Side-chain changes in an antibody Fv against an Amycolatopsis acyl carrier protein

A glutamine stood out at this site on the Amycolatopsis acyl carrier protein: a polar side chain in a helical stretch of leucines, valines and a phenylalanine. The binder modelled against it was an antibody Fv.

Target sequence: MSDDKTEVQGLQGVHVVPTQTEVEDVILELLTQETGSDPETLREELLAEGAEMPYSSLVLVQFVVGLEKRYGVRVPDTMVAARALRSVSTFAELIVSLATGDTTA

Starting Fv: VH: EVQLEESGGGLVTPGGSLRLSCAASGYSSAFAIYSWVRQTPEKRLEWVAFINVFEGSISYPDTVKGRFTISRDDAKNTLYLQMSSLQSEDTAMYYCTREDLPYDFYWGRGTTLTVSS VL: QAVVTQESALTTSPGETVTLTCRSSTGLGGLDNIVNWVQEKPDHLFTGLIGATSYRYAGVPVRFSGSLIGGKAALTITGAQTEDEAIYFCALLTEDSLVFGGGTKLTVL

The two are predicted to dock like this:
């Protein structure tokens, strides 16, 4: 049996390669827990084109730690990666890229 | 690896001025917090300034605001603390620190400032 | 500004588990603050141990762990060793301040 080696399945039944929507949902859930805001309102506001999360670097770093642990990735400390953290969609895109092993610049 | 080396400490009379320098090595981090932290003769640790690289912001406690200025020269990879209107309460060991959130927290070996008549 | 409080001194023995605590007058554990732990050894040697409440820095022995317990930050040393005799500071970083506790002198006898 020949296999394509581009994907890896986890032993816990959790996908090794998440979708962008799945990661976006995790980020929004963390924000809902922190702010107590209505989940649908947060989703509408923070997934809008050009929307930025209104949170400090301290909050964003703690999300990074949580997502790194969940998905088994390491977020680089470059300016490009740091700018991606400002938006839910670009943050999720970065996490998906790292989880797939697609780290070409 | 990151290494930090402070210099410029010494003996100053009250009202005087002094500039501390911190030479840093290693790669930059977009999540860096560069700080000056002092340990008083009573062994208390007090921050006196920090730069948050990600936010592009600078913070000071009220005790030194207006007298101390933190700055960084990216080309030289050097952190500075300009101090003026020095008082006896500023006597301490001054440390340069860099926190690469959340992965690492680096400390220099410190440089001593004594403010005495 | 926050007042960060730690035990002034604790005594333990080699092989024992010891927990140092850190509390803040403004509270801990929100996403808007980061709690760090730092070790001071003779001669003015400061070493970071734990960041963001529980992240162990590279090179730090696994016997050191950080957590939140009952609204306090905790540094736990599981199986203390004689070289762990030191002063331990917690630090509370917010958007505009960095406040240290008074430090806990740990004696290992």
């Amino acid at each position: 049996m020949s296999d394509d080696k581009t994907e890896v399945q986890g032993l816990q039944g959790v996908h090794v390669v998440p979708t962008q929507t799945e990661v976006e949902d995790v980020i929004l859930e963390l924000l809902t827990q922190e702010t107590g805001s209505d989940p649908e309102t947060l989703r509408e506001e923070l997934l809008a084109e050009g929307a930025e999360m209104p949170y400090s670097s301290l909050v964003l770093v703690q999300f990074v730690v949580g997502l790194e642990k969940r998905y088994g990735v390491r977020v680089p400390d470059t300016m490009v990666a740091a700018r991606a953290l400002r938006s839910v969609s670009t943050f999720a895109e970065l996490i998906v890229s790292l989880a797939t092993g697609d780290t070409t610049a | 690896e990151v290494q930090l080396e402070e210099s410029g400490g010494g003996l100053v009379t009250p009202g005087g001025s002094l500039r501390l320098s911190c030479a840093a090595s290693g790669y930059s981090s977009a999540f860096a917090i560069y700080s000056w932290v002092r340990q008083t003769p009573e062994k208390r640790l007090e921050w006196v300034a920090f730069i948050n690289v990600f936010e592009g912001s600078i913070s000071y406690p009220d005790t030194v605001k207006g007298r101390f200025t933190i700055s960084r020269d990216d080309a030289k990879n050097t952190l500075y603390l300009q101090m003026s209107s020095l008082q006896s309460e500023d006597t301490a060991m001054y440390y340069c620190t860099r926190e690469d959130l959340p992965y690492d927290f680096y400390w220099g070996r410190g440089t001593t400032l004594t403010v005495s008549s | 500004q926050a007042v960060v409080t730690q035990e002034s001194a604790l005594t333990t023995s080699p092989g024992e588990t010891v927990t140092l605590t850190c509390r803040s007058s403004t509270g801990l554990g929100g996403l808007d603050n980061i709690v760090n732990w730092v070790q001071e050894k003779p001669d003015h040697l400061f070493t970071g141990l734990i960041g963001a409440t529980s992240y162990r820095y590279a090179g730090v022995p696994v016997r050191f762990s950080g957590s939140l317990i009952g609204g306090k930050a905790a540094l736990t040393i599981t199986g203390a060793q004689t070289e762990d005799e030191a002063i331990y500071f917690c630090a509370l970083l917010t958007e505009d301040s960095l406040v240290f506790g008074g430090g806990t002198k740990l004696t290992v006898l």

H: and L: mark the binder's heavy and light chains, numbered sequentially rather than by an antibody scheme. Residues without a prefix, such as that glutamine, Gln62, belong to the target. A script chose the changes and applied each set to the best design so far. All structures and outcomes came from predicting complexes and comparing their interfaces, and nothing was measured.

The first candidate was H:p.Asn52Asp + L:p.Leu98Tyr. H:Asn52 in CDR-H2 hydrogen-bonded to Ser57, while L:Leu98 in CDR-L3 had no stable contact. The calculation rated it about level with the starting design, which was retained. H:Asp52 kept the bond, plausibly because a similarly sized side chain could still accept it from the serine hydroxyl, and L:Tyr98 stayed off the target.

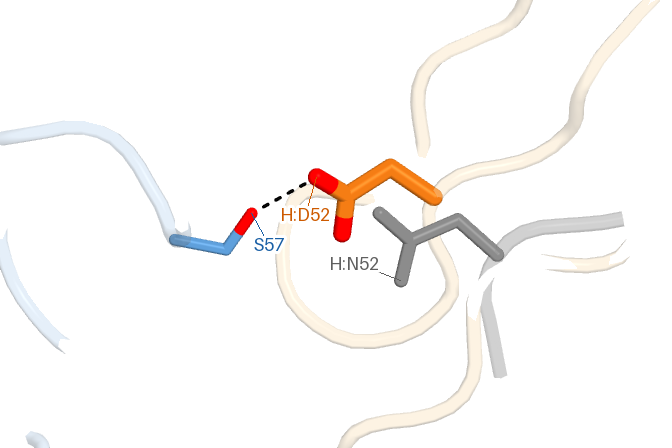
H:p.Asn52Asp beside Ser57, with the old side chain gray, the new one orange and the target blue. Throughout, dashed lines are the polar contacts of just the one model drawn; only those that persist from model to model count as bonds in the text.

Next came H:p.Ala30Lys + L:p.Thr94Phe. H:Ala30 in CDR-H1 bonded backbone to backbone with Asp77 and rested on Met79, and L:Thr94 in CDR-L3 grazed Leu58. Predicted affinity was far lower. No reliable binding geometry emerged, so contacts could not explain the drop, although either larger side chain may have been hard to accommodate.

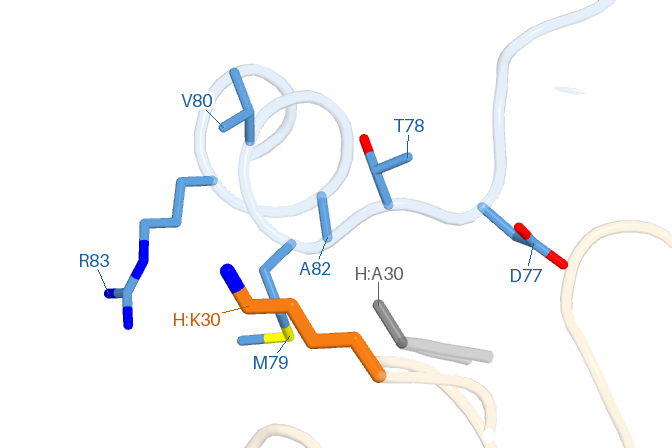
H:p.Ala30Lys overlaid on the earlier design's pose, near Asp77, Thr78, Met79 and Ala82.

H:p.Asn52Val + H:p.Glu55Lys altered the polar side of CDR-H2. H:Asn52 bonded to Ser57, and H:Glu55 bonded to that serine's backbone and formed a salt bridge with Arg86. The calculation strongly disfavored the pair and could not place the Fv with confidence. Valine has no hydrogen-bonding side chain, and lysine would bring positive charge toward Arg86, so either could have contributed.

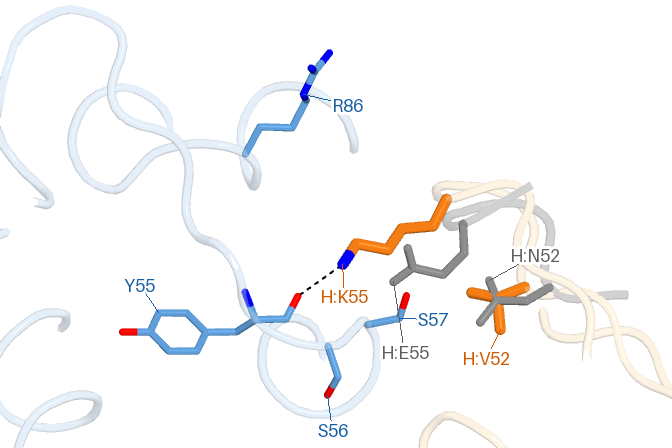
H:p.Asn52Val + H:p.Glu55Lys with Tyr55, Ser56, Ser57 and Arg86.

In H:p.Leu101Phe + L:p.Leu93Phe, two leucines became aromatic. H:Leu101 in CDR-H3 had lain against Val61, and L:Leu93 in CDR-L3 against Leu58. This candidate was far inferior by the score. Its pose was uncertain, so poor fit of the rings against the helix was only a possible explanation.

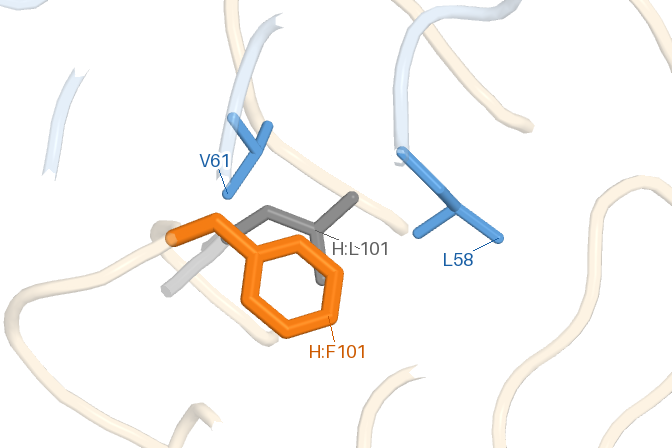
H:p.Leu101Phe beside Leu58 and Val61.

H:p.Glu55Asp + L:p.Asn33Val shortened the acid that reached Ser57 and Arg86 and replaced a CDR-L1 residue whose backbone bonded to Gln62. Predicted affinity was higher, and this became the best design so far. L:Val33 kept the backbone bond and neighboring L:Ile34 gained contact with Gln62, whereas H:Asp55 had no steady partner and H:Phe54 stopped packing against Arg86. The salt bridge was evidently dispensable here. Closer seating of CDR-L1 may have supplied the gain, but neither change was tested alone.

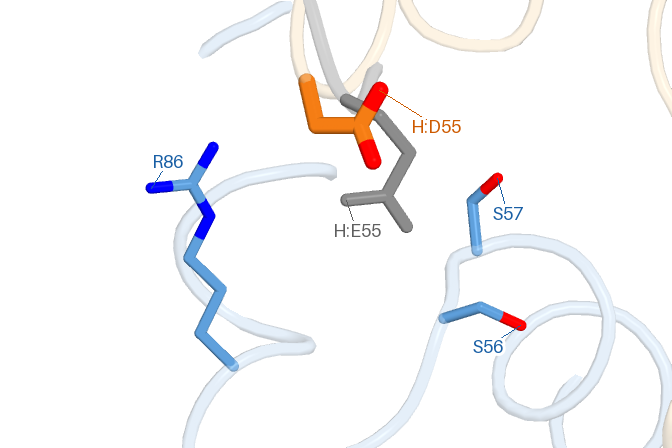
H:p.Glu55Asp with Ser56, Ser57 and Arg86.

On that background came H:p.Ala30Pro + L:p.Leu31Asp. H:Ala30 met Asp77 and Met79, while L:Leu31 in CDR-L1 nestled among Glu34, Val59, Gln62 and Phe63. The combination was expected to hurt badly. H:Pro30 touched Thr78, Met79 and Ala82 without the Asp77 bond. L:Asp31 still touched Gln62 but gave up the hydrophobic contacts and sat close to Glu34, and L:Ile34 lost Gln62. Trading nonpolar packing for repulsion between acids was the likely problem.

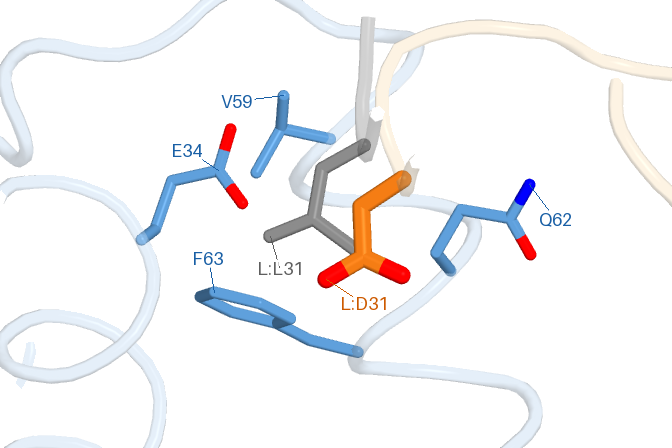
L:p.Leu31Asp among Glu34, Val59, Gln62 and Phe63.

H:p.Asn52Ile + H:p.Tyr103Asn replaced the Ser57 partner and a CDR-H3 tyrosine that bonded to Glu68 and leaned on Arg74. The calculation disfavored it. H:Ile52 only brushed Ser57, and H:Asn103 made no lasting contact. H:Phe54 gained Leu85, but H:Pro102 lost Val61 and L:Val33 lost its Gln62 bond. Isoleucine probably lacked the polarity, and asparagine the reach, to maintain the old hydrogen bonds.

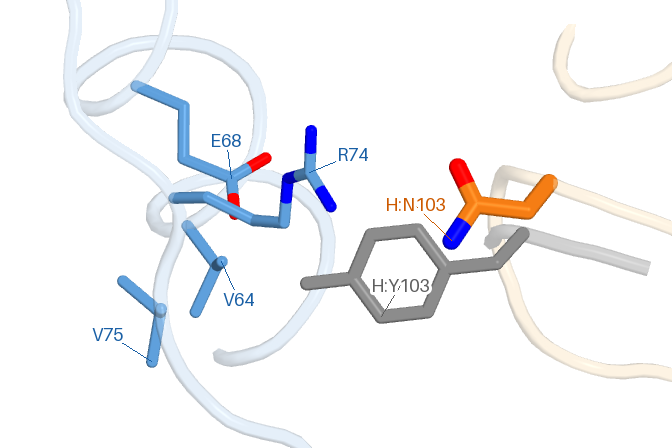
H:p.Tyr103Asn with Val64, Glu68, Arg74 and Val75.

The leucines on Val61 and Leu58 were changed again in H:p.Leu101Tyr + L:p.Leu93Ile. Predicted affinity came out much lower, with no trustworthy pose to inspect. Both candidates with a ring at H:101 had now fared poorly, suggesting limited room over Val61, though both had also altered L:Leu93.

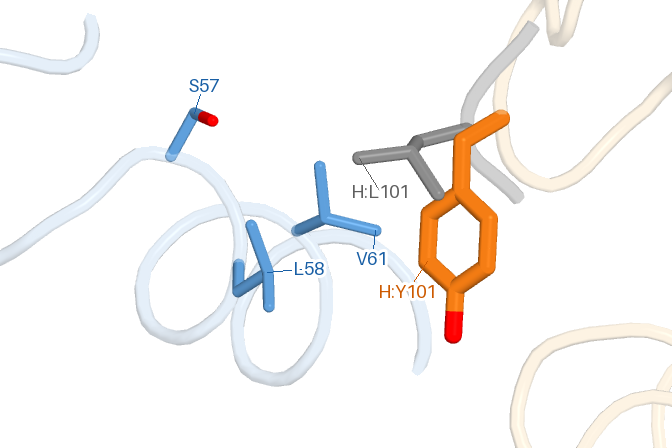
H:p.Leu101Tyr superimposed on the earlier design's pose, beside Ser57, Leu58 and Val61.

H:p.Phe54Ile + L:p.Ile34Lys followed. H:Phe54 in CDR-H2 covered Ser57, Leu60 and Ala82, with its backbone bonded to Arg86, and L:Ile34 lay against Leu58 and Gln62. By the score, the result was far inferior. H:Ile54 retained only Ser57, and L:Lys34 scarcely reached Gln62. Both positions had lost their hydrophobic partners, presumably because isoleucine spanned less than the ring and lysine suited a leucine surface poorly.

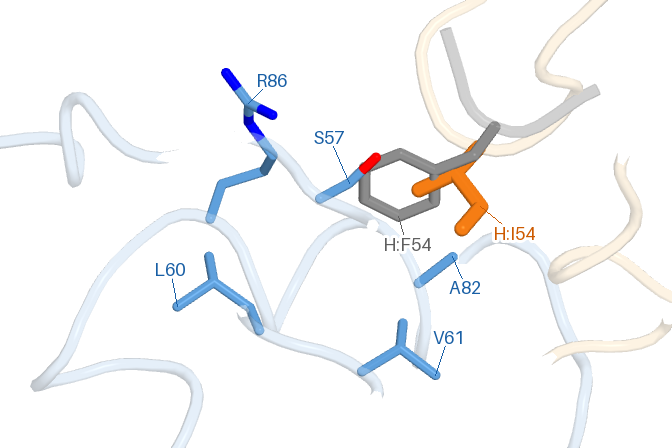
H:p.Phe54Ile with Ser57, Leu60, Val61, Ala82 and Arg86.

H:p.Phe54Asp + H:p.Pro102Tyr changed the same phenylalanine along with the CDR-H3 proline that sat on Val61 and Val65. This pair was heavily disfavored by the calculation. H:Asp54 touched only Ser57. H:Tyr102 added Val64 and the light chain gained Val61 and Arg74, but H:Ser29, H:Ala30 and H:Phe31 all lost Asp77. The added packing apparently could not offset the missing ring and the disturbed CDR-H1.

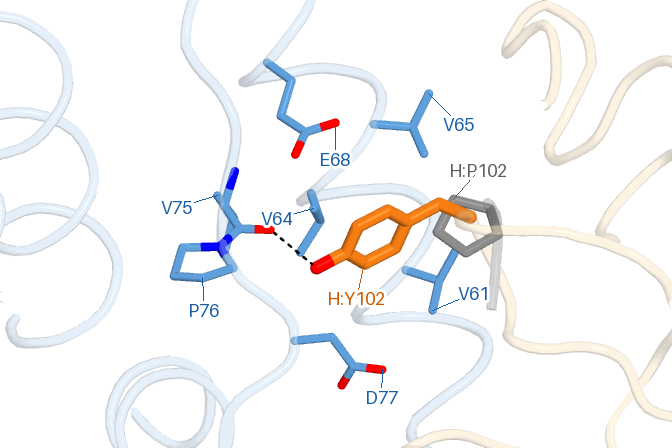
H:p.Pro102Tyr near Val61, Val64, Val65, Glu68 and Asp77.

With H:p.Tyr103Met + L:p.Ile34Gln, the contacts in question were the tyrosine's to Glu68 and Arg74 and the isoleucine's to Leu58 and Gln62. These changes were expected to hurt. H:Met103 merely skimmed Arg74 and Asp77, while L:Gln34 stayed on Leu58 and bonded to its backbone but left Gln62. That new bond seemed insufficient to repay the losses at Glu68 and Gln62.

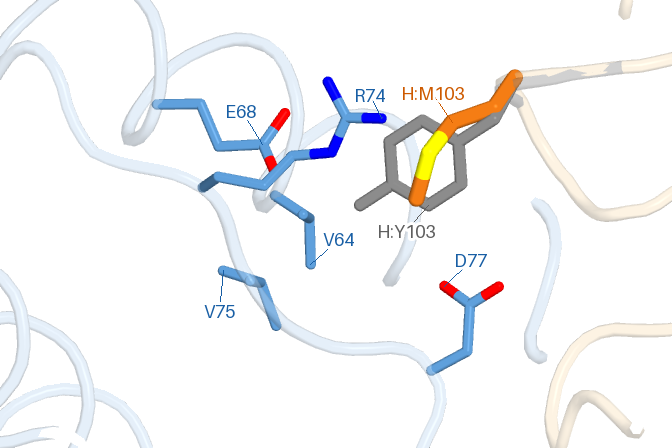
H:p.Tyr103Met near Glu68, Arg74, Val75 and Asp77.

H:p.Ala32Ile + L:p.Asp32Gly involved a CDR-H1 alanine with no regular target contact and a CDR-L1 aspartate at the fringe of Leu58 and Val59. The candidate was superior by the score, and both changes were carried forward. L:Gly32 made a backbone hydrogen bond to Gln62. H:Ile32 remained off the target, but nearby H:Phe31 gained Ser57, and H:Ala30 left Met79 and rearranged its bond to Asp77. Glycine may have let the loop turn toward Gln62 while removing charge from a nonpolar surface, though an indirect effect of H:Ile32 was also possible.

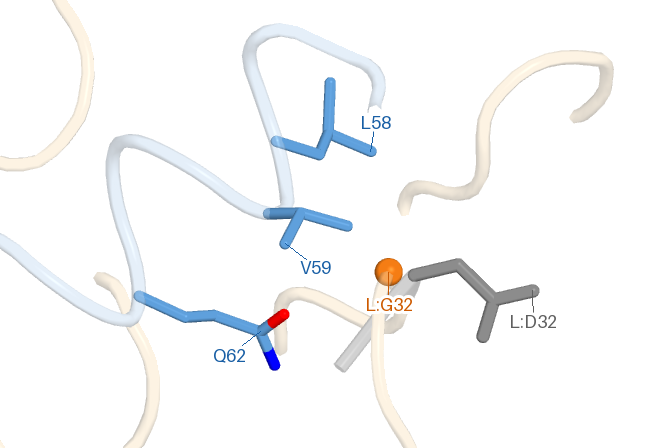
L:p.Asp32Gly beside Leu58, Val59 and Gln62.

The next candidate was H:p.Ser29Glu + L:p.Gly30Leu. At this stage H:Ser29 in CDR-H1 hydrogen-bonded to Asp77, and the backbone of L:Gly30 in CDR-L1 bonded to Gln62. Its predicted affinity was lower. L:Leu30 preserved the Gln62 bond, whereas H:Glu29 lay against Thr78 and H:Ala30 lost Asp77 and Thr78. This pointed toward the heavy-chain change, since a carboxylate cannot replace a hydroxyl as donor to an aspartate.

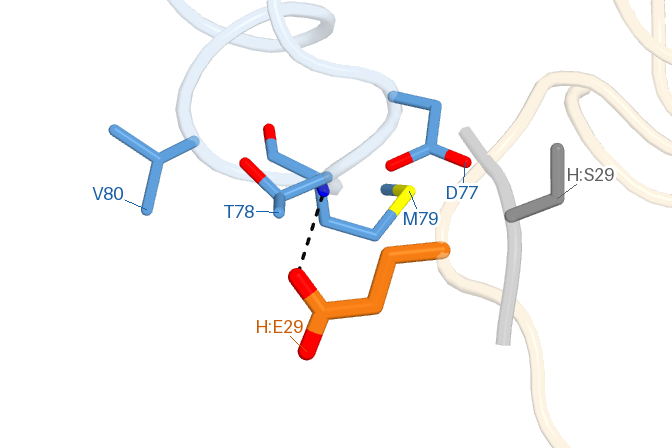
H:p.Ser29Glu with Asp77, Thr78, Met79 and Val80.

L:p.Gly32Asp + L:p.Val35Ala put aspartate back where glycine bonded to Gln62 and trimmed a CDR-L1 valine that had no steady contact. The calculation disfavored this version. L:Asp32 again only grazed Leu58 and Val59, and the Gln62 bonds from both L:32 and L:Gly30 disappeared. That supported a role for glycine in shaping the loop, although L:Ala35, still off the target, could have contributed.

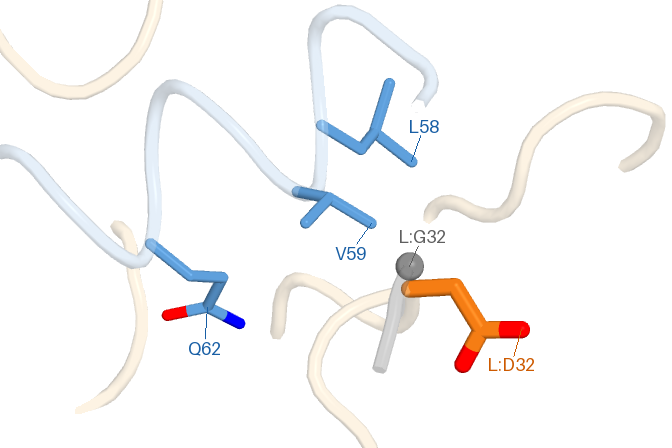
L:p.Gly32Asp beside Leu58, Val59 and Gln62.

H:p.Ala30Pro + L:p.Val33Glu replaced residues that bonded through their backbones, H:Ala30 to Asp77 (while touching Thr78) and L:Val33 to Gln62. Predicted affinity was essentially unchanged, and the pair was not kept. H:Pro30 lay against Asp77, Thr78 and Ala82, perhaps making up for its lost bond, and L:Glu33 retained the backbone bond as asparagine and valine had. Tolerance of proline here made L:Asp31 the likelier cause of the earlier drop.

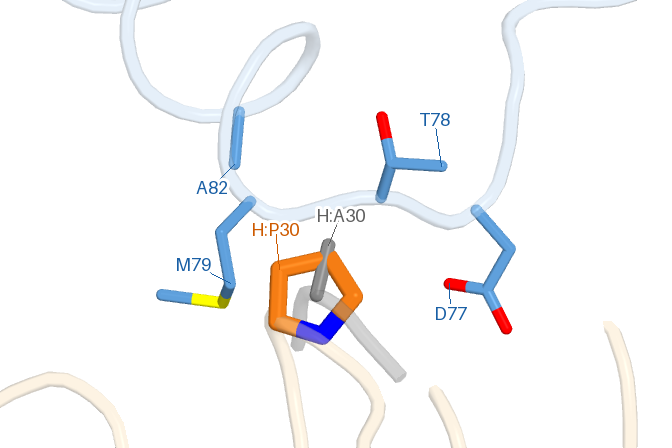
H:p.Ala30Pro with Asp77, Thr78, Met79 and Ala82.

Then came H:p.Tyr103Phe + L:p.Leu31Ile. The tyrosine now bonded to Glu68 and the Val75 backbone and touched Arg74 and Asp77, while the leucine contacted Glu34, Val59 and Phe63. The result was inferior by the score. H:Phe103 kept only Asp77, and L:Ile31 no longer reached Phe63. Both the missing hydroxyl and the shifted branch point probably mattered, in unknown proportion.

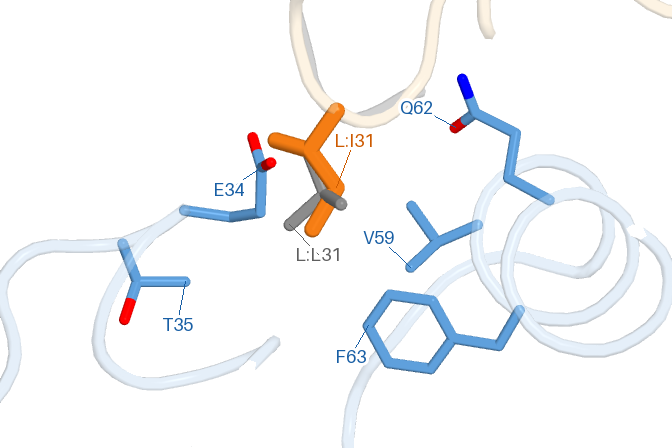
L:p.Leu31Ile among Glu34, Thr35, Val59, Gln62 and Phe63.

H:p.Ser57Thr + H:p.Tyr103Arg changed a CDR-H2 serine with no stable contact and that same tyrosine bonded to Glu68 and Val75. The calculation favored it, making it the best design so far. H:Arg103 formed salt bridges with Glu68 and Asp77 and kept the Val75 backbone bond, despite lying against the like-charged Arg74. H:Ala30 regained Met79 and its backbone pairing with Asp77, H:Asp55 bonded to the backbone of the target's Ser57, and H:Asp100 was no longer close to Asp77. A long cation spanning the acids was the likeliest reason, though the noncontacting H:Thr57 was never tested separately.

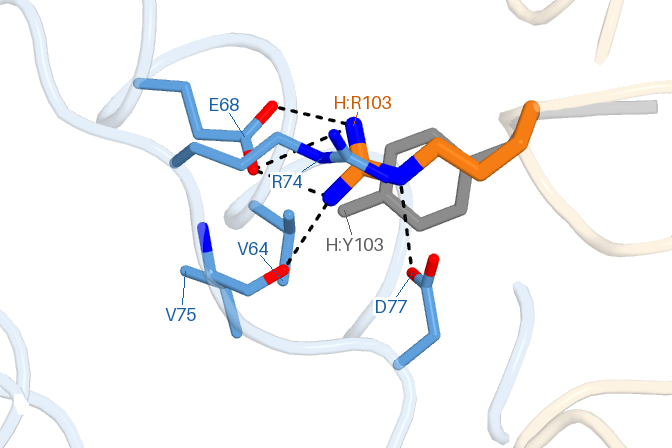
H:p.Tyr103Arg with Val64, Glu68, Arg74, Val75 and Asp77.

H:p.Ala30Tyr + L:p.Ala52Gly exchanged the alanine on Asp77 and Met79 and a CDR-L2 alanine that lightly touched Val65. It was expected to hurt considerably. H:Tyr30 lay on Ala82 and Leu85 instead, and L:Gly52 had no steady contact. H:Phe54 lost Met79 and Arg86, and H:Asp55 lost its bond to the Ser57 backbone, suggesting that the large ring intruded on space used by CDR-H2.

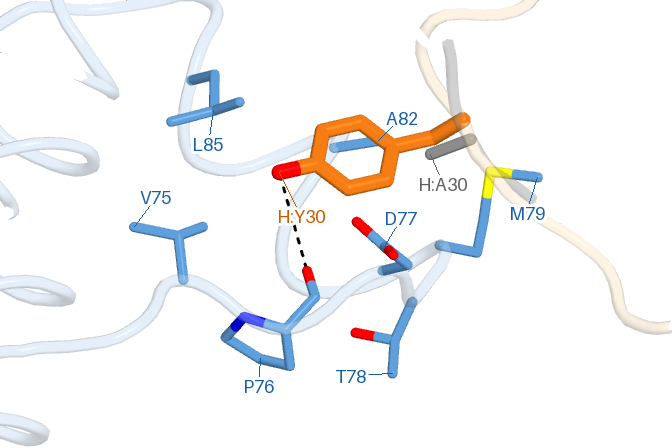
H:p.Ala30Tyr near Asp77, Thr78, Met79, Ala82 and Leu85.

The best design overall therefore carried H:p.Ala32Ile + H:p.Glu55Asp + H:p.Ser57Thr + H:p.Tyr103Arg + L:p.Asp32Gly + L:p.Asn33Val. It was far superior to the start by the score, and its interface was predicted with confidence.

Final Fv: VH: EVQLEESGGGLVTPGGSLRLSCAASGYSSAFIIYSWVRQTPEKRLEWVAFINVFDGTISYPDTVKGRFTISRDDAKNTLYLQMSSLQSEDTAMYYCTREDLPRDFYWGRGTTLTVSS VL: QAVVTQESALTTSPGETVTLTCRSSTGLGGLGVIVNWVQEKPDHLFTGLIGATSYRYAGVPVRFSGSLIGGKAALTITGAQTEDEAIYFCALLTEDSLVFGGGTKLTVL

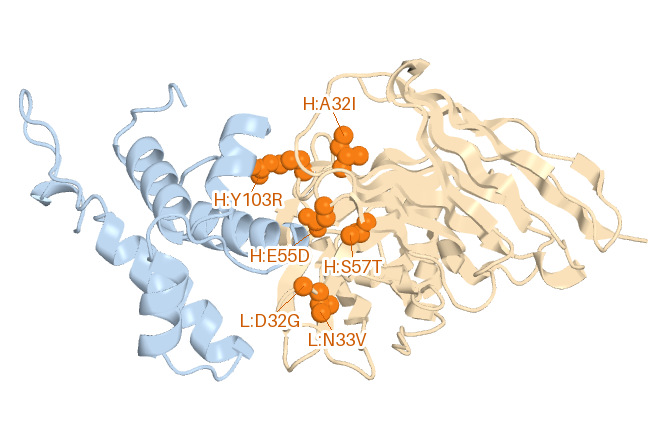
The whole final complex, with the target pale blue, the binder pale orange and side chains that differ from the start as orange spheres.

Because the changes came in pairs, preferences at single positions remained inferences. Along the target's hydrophobic helix, the predictions favored keeping nonpolar side chains: L:Leu31 on Val59 and Phe63, L:Ile34 and L:Leu93 on Leu58, H:Leu101 on Val61, and H:Pro102 on Val61 and Val65. The rings of H:Phe31 and H:Phe54 bridged from Ser57 to Ala82. Gln62 was best served by the CDR-L1 backbone at L:30, L:32 and L:33, with glycine preferred at L:32 and latitude at L:33. At the polar edges, the calculation favored arginine at H:103 between Glu68 and Asp77, and short hydrogen-bonding side chains at H:52 and H:55 beside Ser57.

The predictions argued against acids facing Glu34 or Asp77, charges in place of the hydrophobic contacts, large side chains at H:30, rings at H:101, and any residue at H:103 unable to reach and bond with Glu68.